An antibody Fv against the sulfur carrier CysO

A glycine ends the chain of archaeal CysO, our target, and in this protein family that residue carries the sulfur. The site takes in this tail, the strands beside it and a short stretch of helix.

Target: MVIVRLATPLRKFSGGKPEIKTEGSTVREVIDNIEAKSPGFADKILDDSDIKQFINIFHNNEDIRFQKGIDTEIKPDDVLSILPAVSGG

Starting Fv: VH: QVQLQQPGAELVKPGASVKLSCKASGYTLTDAYMHWVKQRPGRGLEWIGRIIVSISVAAYNEKFKSKATLQVDKPSSTAYMQLSSLTSEDSAVYYCARVEMDEDGATEYWGQGTTLTVSS VL: QAVVTQESALTTSPGETVTLTCRSSTGIDIADAYVNWVQEKPDHLFTGLIGGTTNRLPGVPARFSGSLIGDKAALTITGGQTEDEAIYFCALGYDQRWVFGGGTKLTVL

Co-folded model of the target and the binder:
Amino acid sequence: MVIVRLATPLRKFSGGKPEIKTEGSTVREVIDNIEAKSPGFADKILDDSDIKQFINIFHNNEDIRFQKGIDTEIKPDDVLSILPAVSGG
Amino acid sequence: QVQLQQPGAELVKPGASVKLSCKASGYTLTDAYMHWVKQRPGRGLEWIGRIIVSISVAAYNEKFKSKATLQVDKPSSTAYMQLSSLTSEDSAVYYCARVEMDEDGATEYWGQGTTLTVSS
Amino acid sequence: QAVVTQESALTTSPGETVTLTCRSSTGIDIADAYVNWVQEKPDHLFTGLIGGTTNRLPGVPARFSGSLIGDKAALTITGGQTEDEAIYFCALGYDQRWVFGGGTKLTVL
């Protein structure tokens, strides 16, 4: 299970919780699994199957842009943090 | 309302380091970004970088990557910027700007700036 | 290196509408950027006005609005007041960084 931390603007997709657990072996799979439970999540995060310019995703506090991006591999008990890159709105 | 408190002035010698503080007071949210901005006389504003308060992860303008280090102390609601190997080019006013996020959008607060003078 | 261009100075009168503009000169489509507007008054008093190109921040008077006009972001002050005399900066949010324009000095006579 992967720990997913969502910033406040995204917590409607976690039932208001700051953290949820989900399955997935890549960032893409985790996003797809959250979308399956909470429709509309991918529309907030992705633009044509890639991460929106104004969305930051950190894998164990490292920016996934310096890893394999959305195809970054994830191990059990790893942490993803998903939050806006600049002021929201 | 959030207020950002910065020291008014710092005087330091070339080659030294300085750690500038920015304390947030009032009711603050943990989902926040702290930005740092440089202003020199007659020269607009330059973005130095920002730190994500909740996870303490910083990103920097490439120009400042070897100059500035950003930190946050969550219990005291204080952000810090350390500037190293100071030269006269580092003399400027330095602002912190805090962006807080909630379900309804974002709010932005600015400090009044710290005037840093690097002089022999 | 993105370059953000603003008018250096504009003059208006109380009650008039004035529009300040902000454009990128370096390959970044302003529609793909996140544009913030910030007001600077004397004694280094900075106030955020607009975030996300169009979103008026809390507490900002309704006379301030943000928009896109062609290839530019715009800050419009509808019915300007004498206290609106200030320097206005746009900040272009792109690729996790801010790039500031040079600022527009607005004089209200």

All structures and outcomes here are computed, not measured. H: and L: mark the antibody's heavy and light chains, each numbered sequentially, and bare residues belong to CysO. Each step mutates the reference, the best design so far.

Step 1. H:D31N+L:Y94D. In CDR-H1, H:D31 packs against A7 and T8, hydrogen-bonds to T8 and forms a salt bridge with R11, while L:Y94 in CDR-L3 grazes Q53. The variant is predicted to bind worse. No reliable pose emerges. Losing the charge opposite R11 is a plausible cause, but either mutation could be responsible.

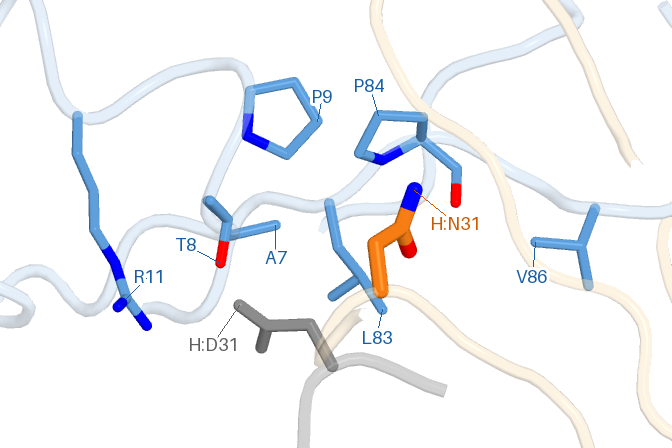
H:D31N beside A7, T8 and R11, with the old side chain gray, the new one orange and target residues blue. Here and below, any dashes link polar atoms that lie close in one sampled model; the description keeps to bonds found in a majority of the models.

Step 2. L:G93A. This CDR-L3 glycine only brushes F54. With alanine, the modelled Fv likely binds tighter, and it becomes the reference. The F54 contact stays marginal, but the L:D32 backbone gains a hydrogen bond to Q53. Perhaps the methyl steadies the light-chain loops.

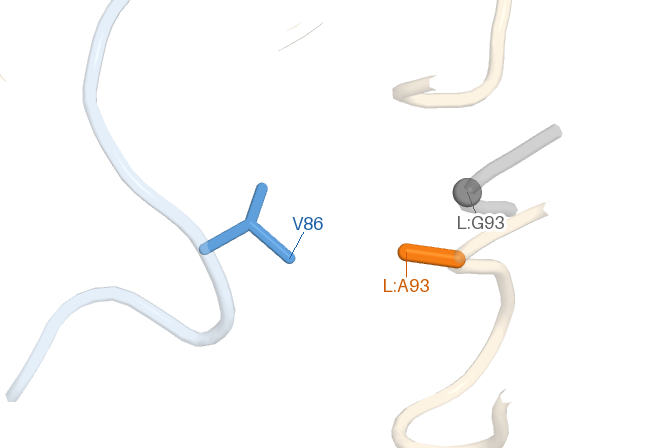
L:G93A with target V86.

Step 3. H:I55V+L:Y94Q. H:I55 in CDR-H2 rests on F58 and S81, whereas L:Y94 now has no consistent contact. Predicted affinity drops sharply. The placement is too uncertain to read, so thinner cover over F58 cannot be separated from loss of the tyrosine.

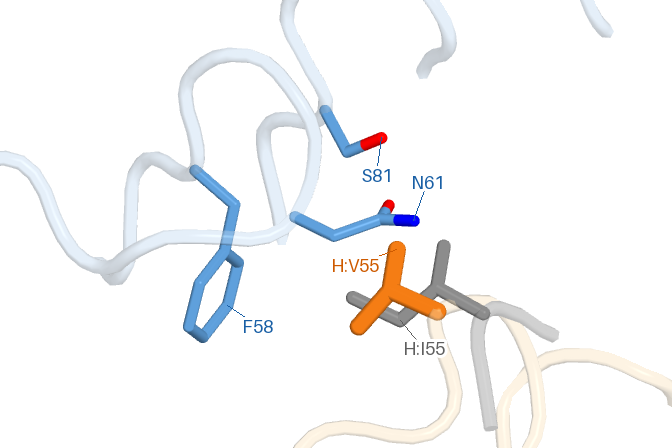
H:I55V near F58, N61 and S81.

Step 4. H:M101R+H:A106P. Both sit in CDR-H3, where H:M101 lies against P9 and P84 and H:A106 just reaches S87. The pair is expected to bind far worse. There is no trustworthy pose. A charge may suit those two proline rings poorly, or the new proline may distort the loop.

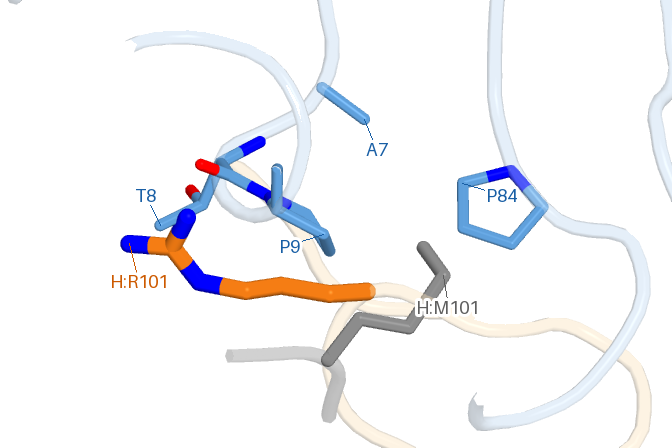
H:M101R overlaid on the reference pose, near P9 and P84.

Step 5. L:Q96W. This CDR-L3 glutamine leans on N56 and hydrogen-bonds to D63. After the mutation, the model suggests looser binding. Tryptophan hydrogen-bonds to N56 and packs against N56, D63 and A85, but the bond to D63 is gone. A bulky ring seems a poor trade on this polar patch.

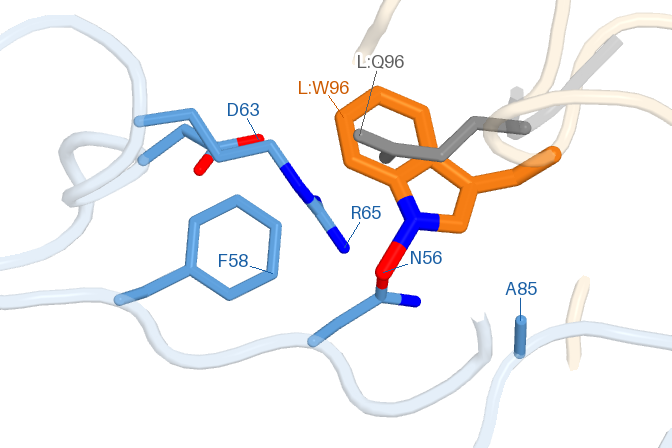
L:Q96W among N56, D63 and A85.

Step 6. H:E103Q. The CDR-H3 glutamate makes only glancing contact with T8. Computed affinity goes down. No dependable pose remains, which so faint a contact does not explain, though the charge might matter at longer range.

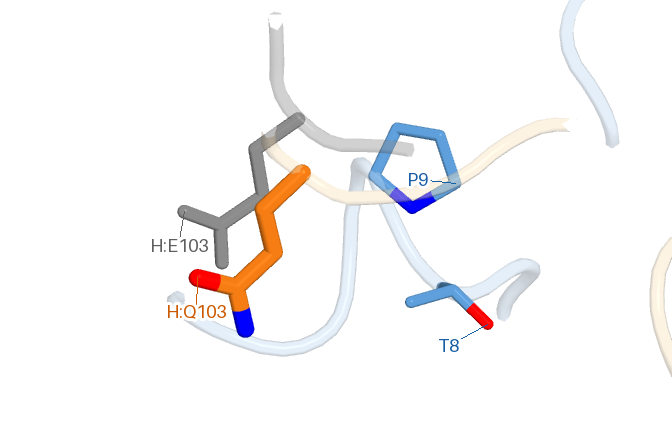
H:E103Q near T8 and P9.

Step 7. L:A93I+L:Q96L. The alanine skims F54, and the glutamine meets N56 and D63. This variant is predicted to bind much worse. Its pose is unresolved. Leucine cannot hydrogen-bond to D63 and isoleucine may crowd the loop, but their effects are confounded.

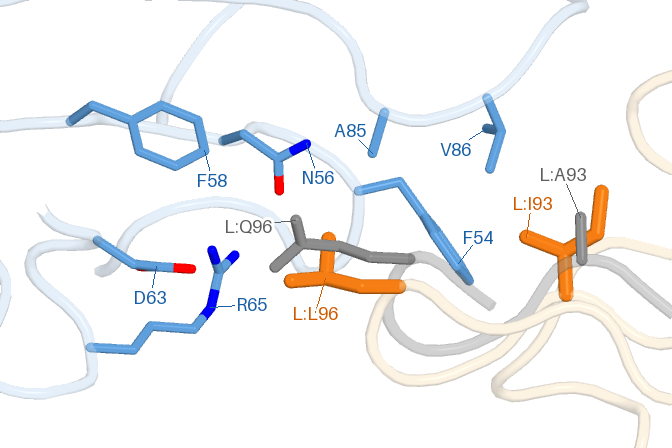
L:A93I+L:Q96L with F54, N56 and D63.

Step 8. H:V57I. This CDR-H2 valine sits against F58 and N61. With isoleucine, binding is expected to loosen. The partners are unchanged, so the contacts offer no explanation; there may simply be little room for another carbon.

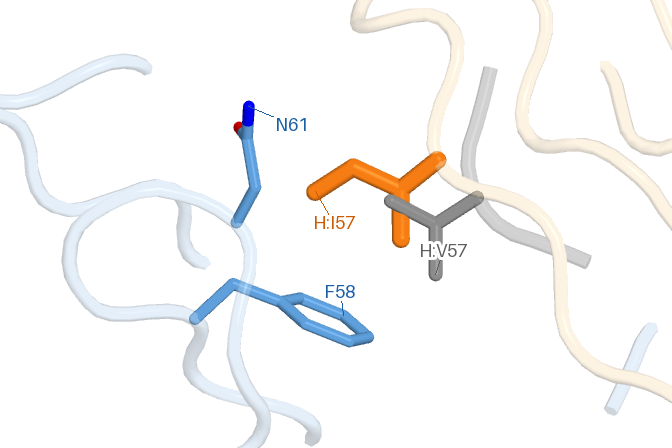
H:V57I beside F58 and N61.

Step 9. L:Q96R+L:W98R. L:Q96 still engages N56 and D63, while L:W98, also in CDR-L3, has no lasting contact. Predicted affinity rises, and both mutations enter the reference. L:R98 hydrogen-bonds to the S87 backbone, and L:R96 packs against R65 despite their like charges. The new hold on the tail could outweigh that repulsion, but neither arginine is tested alone.

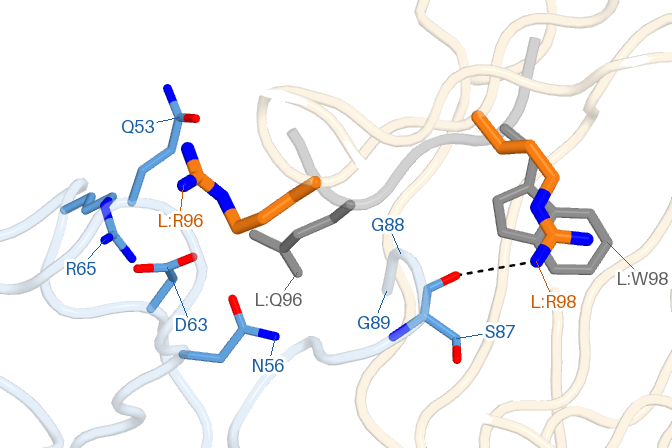
L:Q96R+L:W98R with D63, R65 and S87.

Step 10. H:R50H+L:Y34W. H:R50 in CDR-H2 lightly touches N56 and F58, and L:Y34 in CDR-L1 lies against V86 and S87. The variant binds far worse in the prediction. Histidine keeps no stable contact, tryptophan settles on F54 instead of the tail, and H:D31 gains packing on T8. Letting go of the tail may be costly, although the histidine could contribute too.

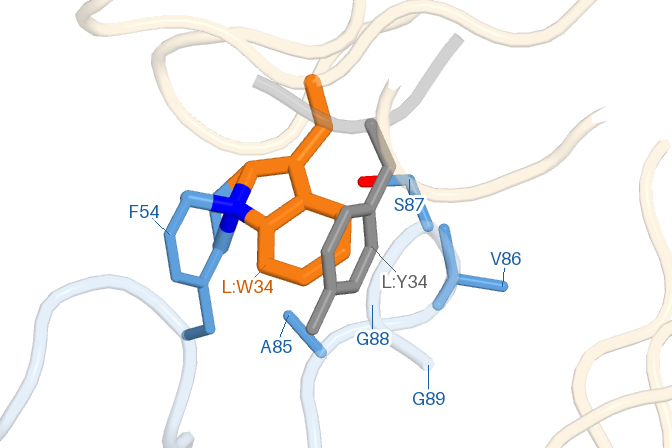
L:Y34W near F54, V86 and S87.

Step 11. H:D31W. The aspartate touches A7, hydrogen-bonds to the side chain and backbone of T8, and pairs with R11. After this mutation, modelled binding is much looser. Tryptophan lies against R5, A7 and L83 but makes none of those polar bonds. Together with step 1, this suggests that the helix wants a carboxylate.

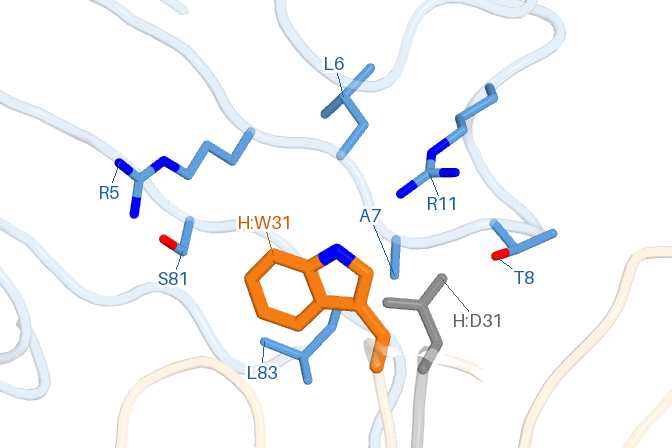
H:D31W among R5, A7, T8, R11 and L83.

Step 12. L:G52E. This CDR-L2 glycine has no regular partner on the target. Computed affinity goes up, and the mutation is carried forward. Glutamate hydrogen-bonds to the S87 backbone, and the L:D95 backbone gains a bond to Q53. The added reach probably helps secure the tail through its exposed main chain.

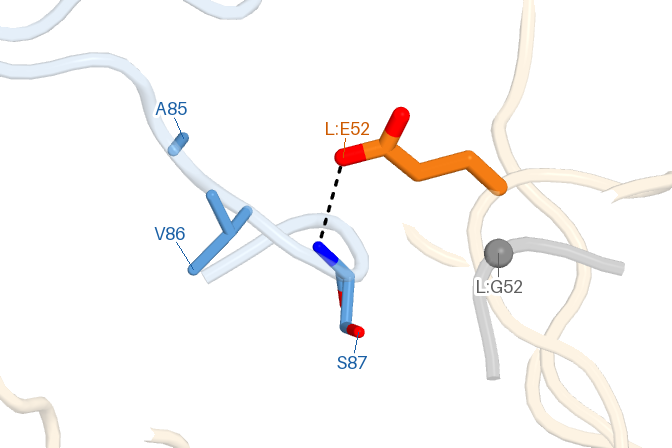
L:G52E beside A85, V86 and S87.

Step 13. L:D32E. This CDR-L1 aspartate hydrogen-bonds to Q53 through its backbone. The variant is predicted to bind about equally, so the reference stands. Glutamate keeps the bond, as one might expect when the side chain takes no part in it.

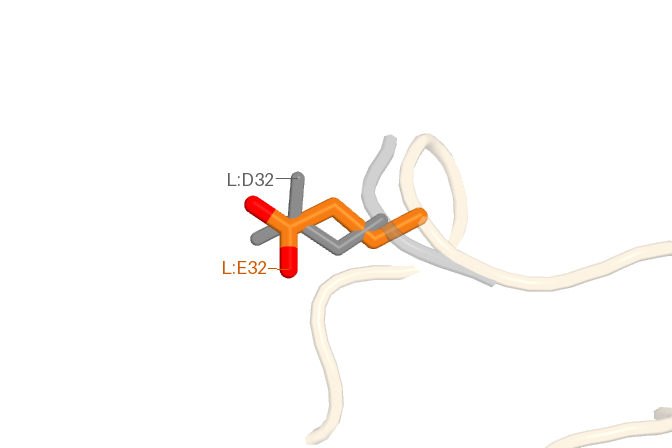
L:D32E, with no target residue close enough to draw.

Step 14. H:Y33K. This CDR-H1 tyrosine hydrogen-bonds to N56 and the P84 backbone and packs against V86 and G89. With lysine, the Fv is expected to bind far more loosely. Lysine reaches only G89, packing there and bonding to its backbone, while the contacts of H:V99 with V86 and L:D95 with Q53 disappear. A flexible chain apparently cannot replace a ring that bridges strand and tail.

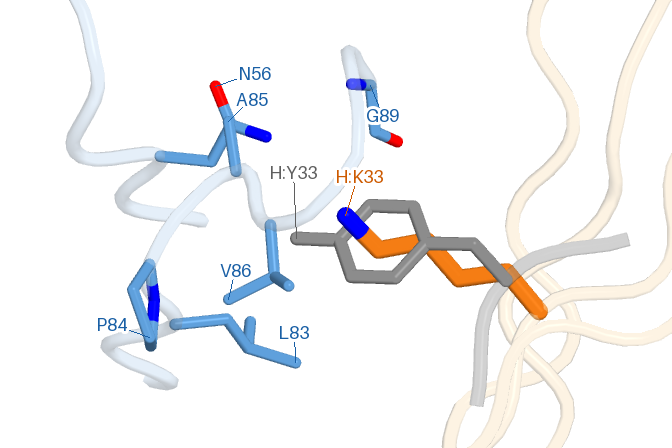
H:Y33K with N56, P84, V86 and G89.

Step 15. H:I52V. The CDR-H2 isoleucine rests on F58 and L83. Predicted affinity improves, making this the reference. Valine keeps F58 and gives up L83. A lost contact hardly explains a gain, but the smaller side chain may let its neighbours seat better.

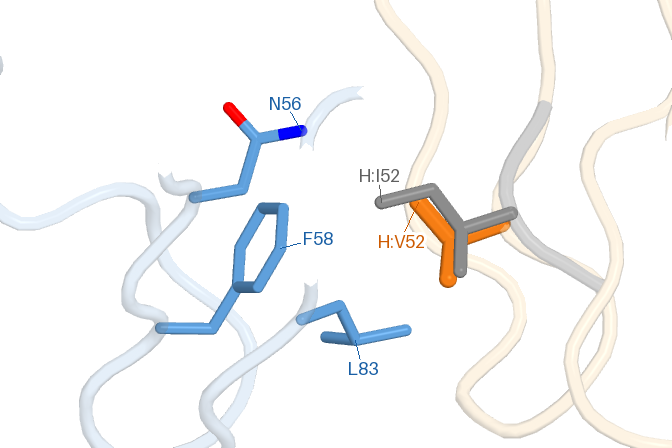
H:I52V near F58 and L83.

Step 16. H:Y33I. The tyrosine still bonds to N56 and the P84 backbone, now packing against A85 and V86. The variant is modelled to bind far worse. Isoleucine touches only G89. L:R96 gains a salt bridge to D63, but H:V52 leaves F58 and L:D95 loses Q53. As with lysine, both tyrosine hydrogen bonds vanish, and hydrophobicity alone seems insufficient.

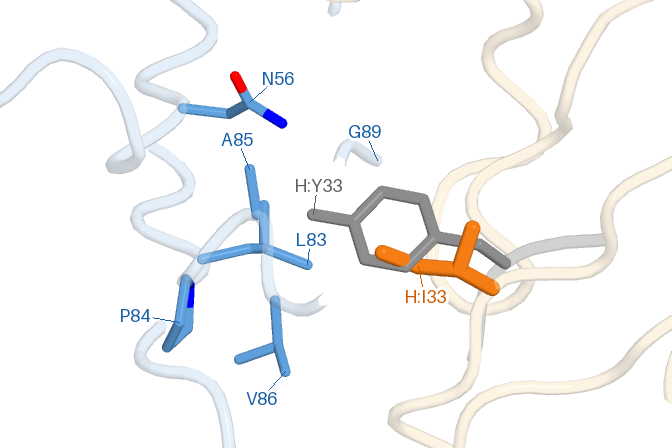
H:Y33I with N56, P84, A85, V86 and G89.

Step 17. H:R50Q. The arginine sits at the fringe of N56 and F58. After the mutation, predicted binding weakens. Glutamine grazes only N56, and L:N36 loses its hydrogen bond to the S87 backbone. Arginine may therefore support the interface indirectly, which would also fit step 10.

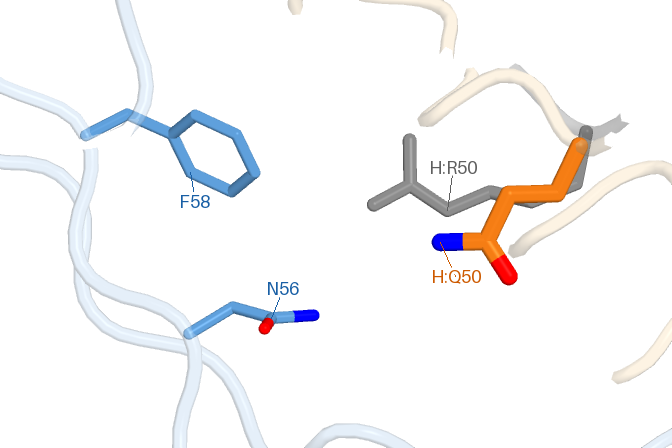
H:R50Q near N56 and F58.

The best design is that of step 15, carrying H:I52V+L:G52E+L:G93A+L:Q96R+L:W98R. It is predicted to bind far better than the start, with a confidently modelled interface.

Final Fv: VH: QVQLQQPGAELVKPGASVKLSCKASGYTLTDAYMHWVKQRPGRGLEWIGRIVVSISVAAYNEKFKSKATLQVDKPSSTAYMQLSSLTSEDSAVYYCARVEMDEDGATEYWGQGTTLTVSS VL: QAVVTQESALTTSPGETVTLTCRSSTGIDIADAYVNWVQEKPDHLFTGLIGETTNRLPGVPARFSGSLIGDKAALTITGGQTEDEAIYFCALAYDRRRVFGGGTKLTVL

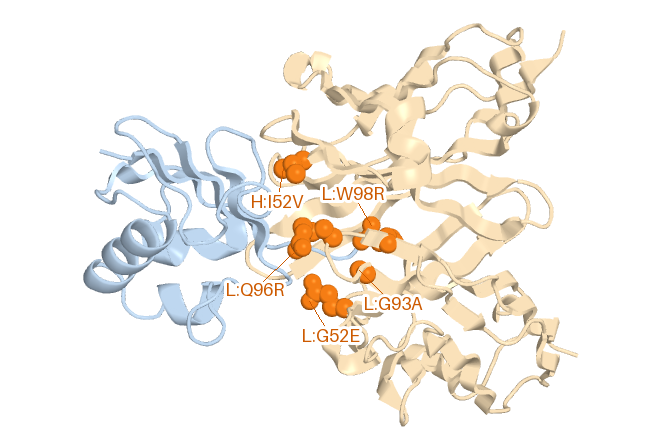
The final complex, with CysO pale blue, the Fv pale orange and side chains that differ from the start as orange spheres.

So what does CysO want? The predictions favor two anchors: an aspartate at H:31 for T8 and R11, and a tyrosine at H:33 bonding to N56 and the P84 backbone. Around them they favor nonpolar packing, with H:V52, H:I55 and H:V57 on F58, and H:M101 across P9, P84 and V86. Size matters beside F58, where valine does better than isoleucine at both H:52 and H:57.

On the light chain, they favor a small alanine at L:93, backbone bonds from L:D32 and L:D95 to Q53, and polar side chains toward the tail. L:E52 and the L:R96 and L:R98 pair both help, although in the final model it is L:N36 that bonds to S87, with L:Y34 packed alongside.

The changes to avoid are replacing either anchor, putting tryptophan on the polar patch at L:96, and swapping H:R50 or H:E103 for glutamine, however slight their contacts look.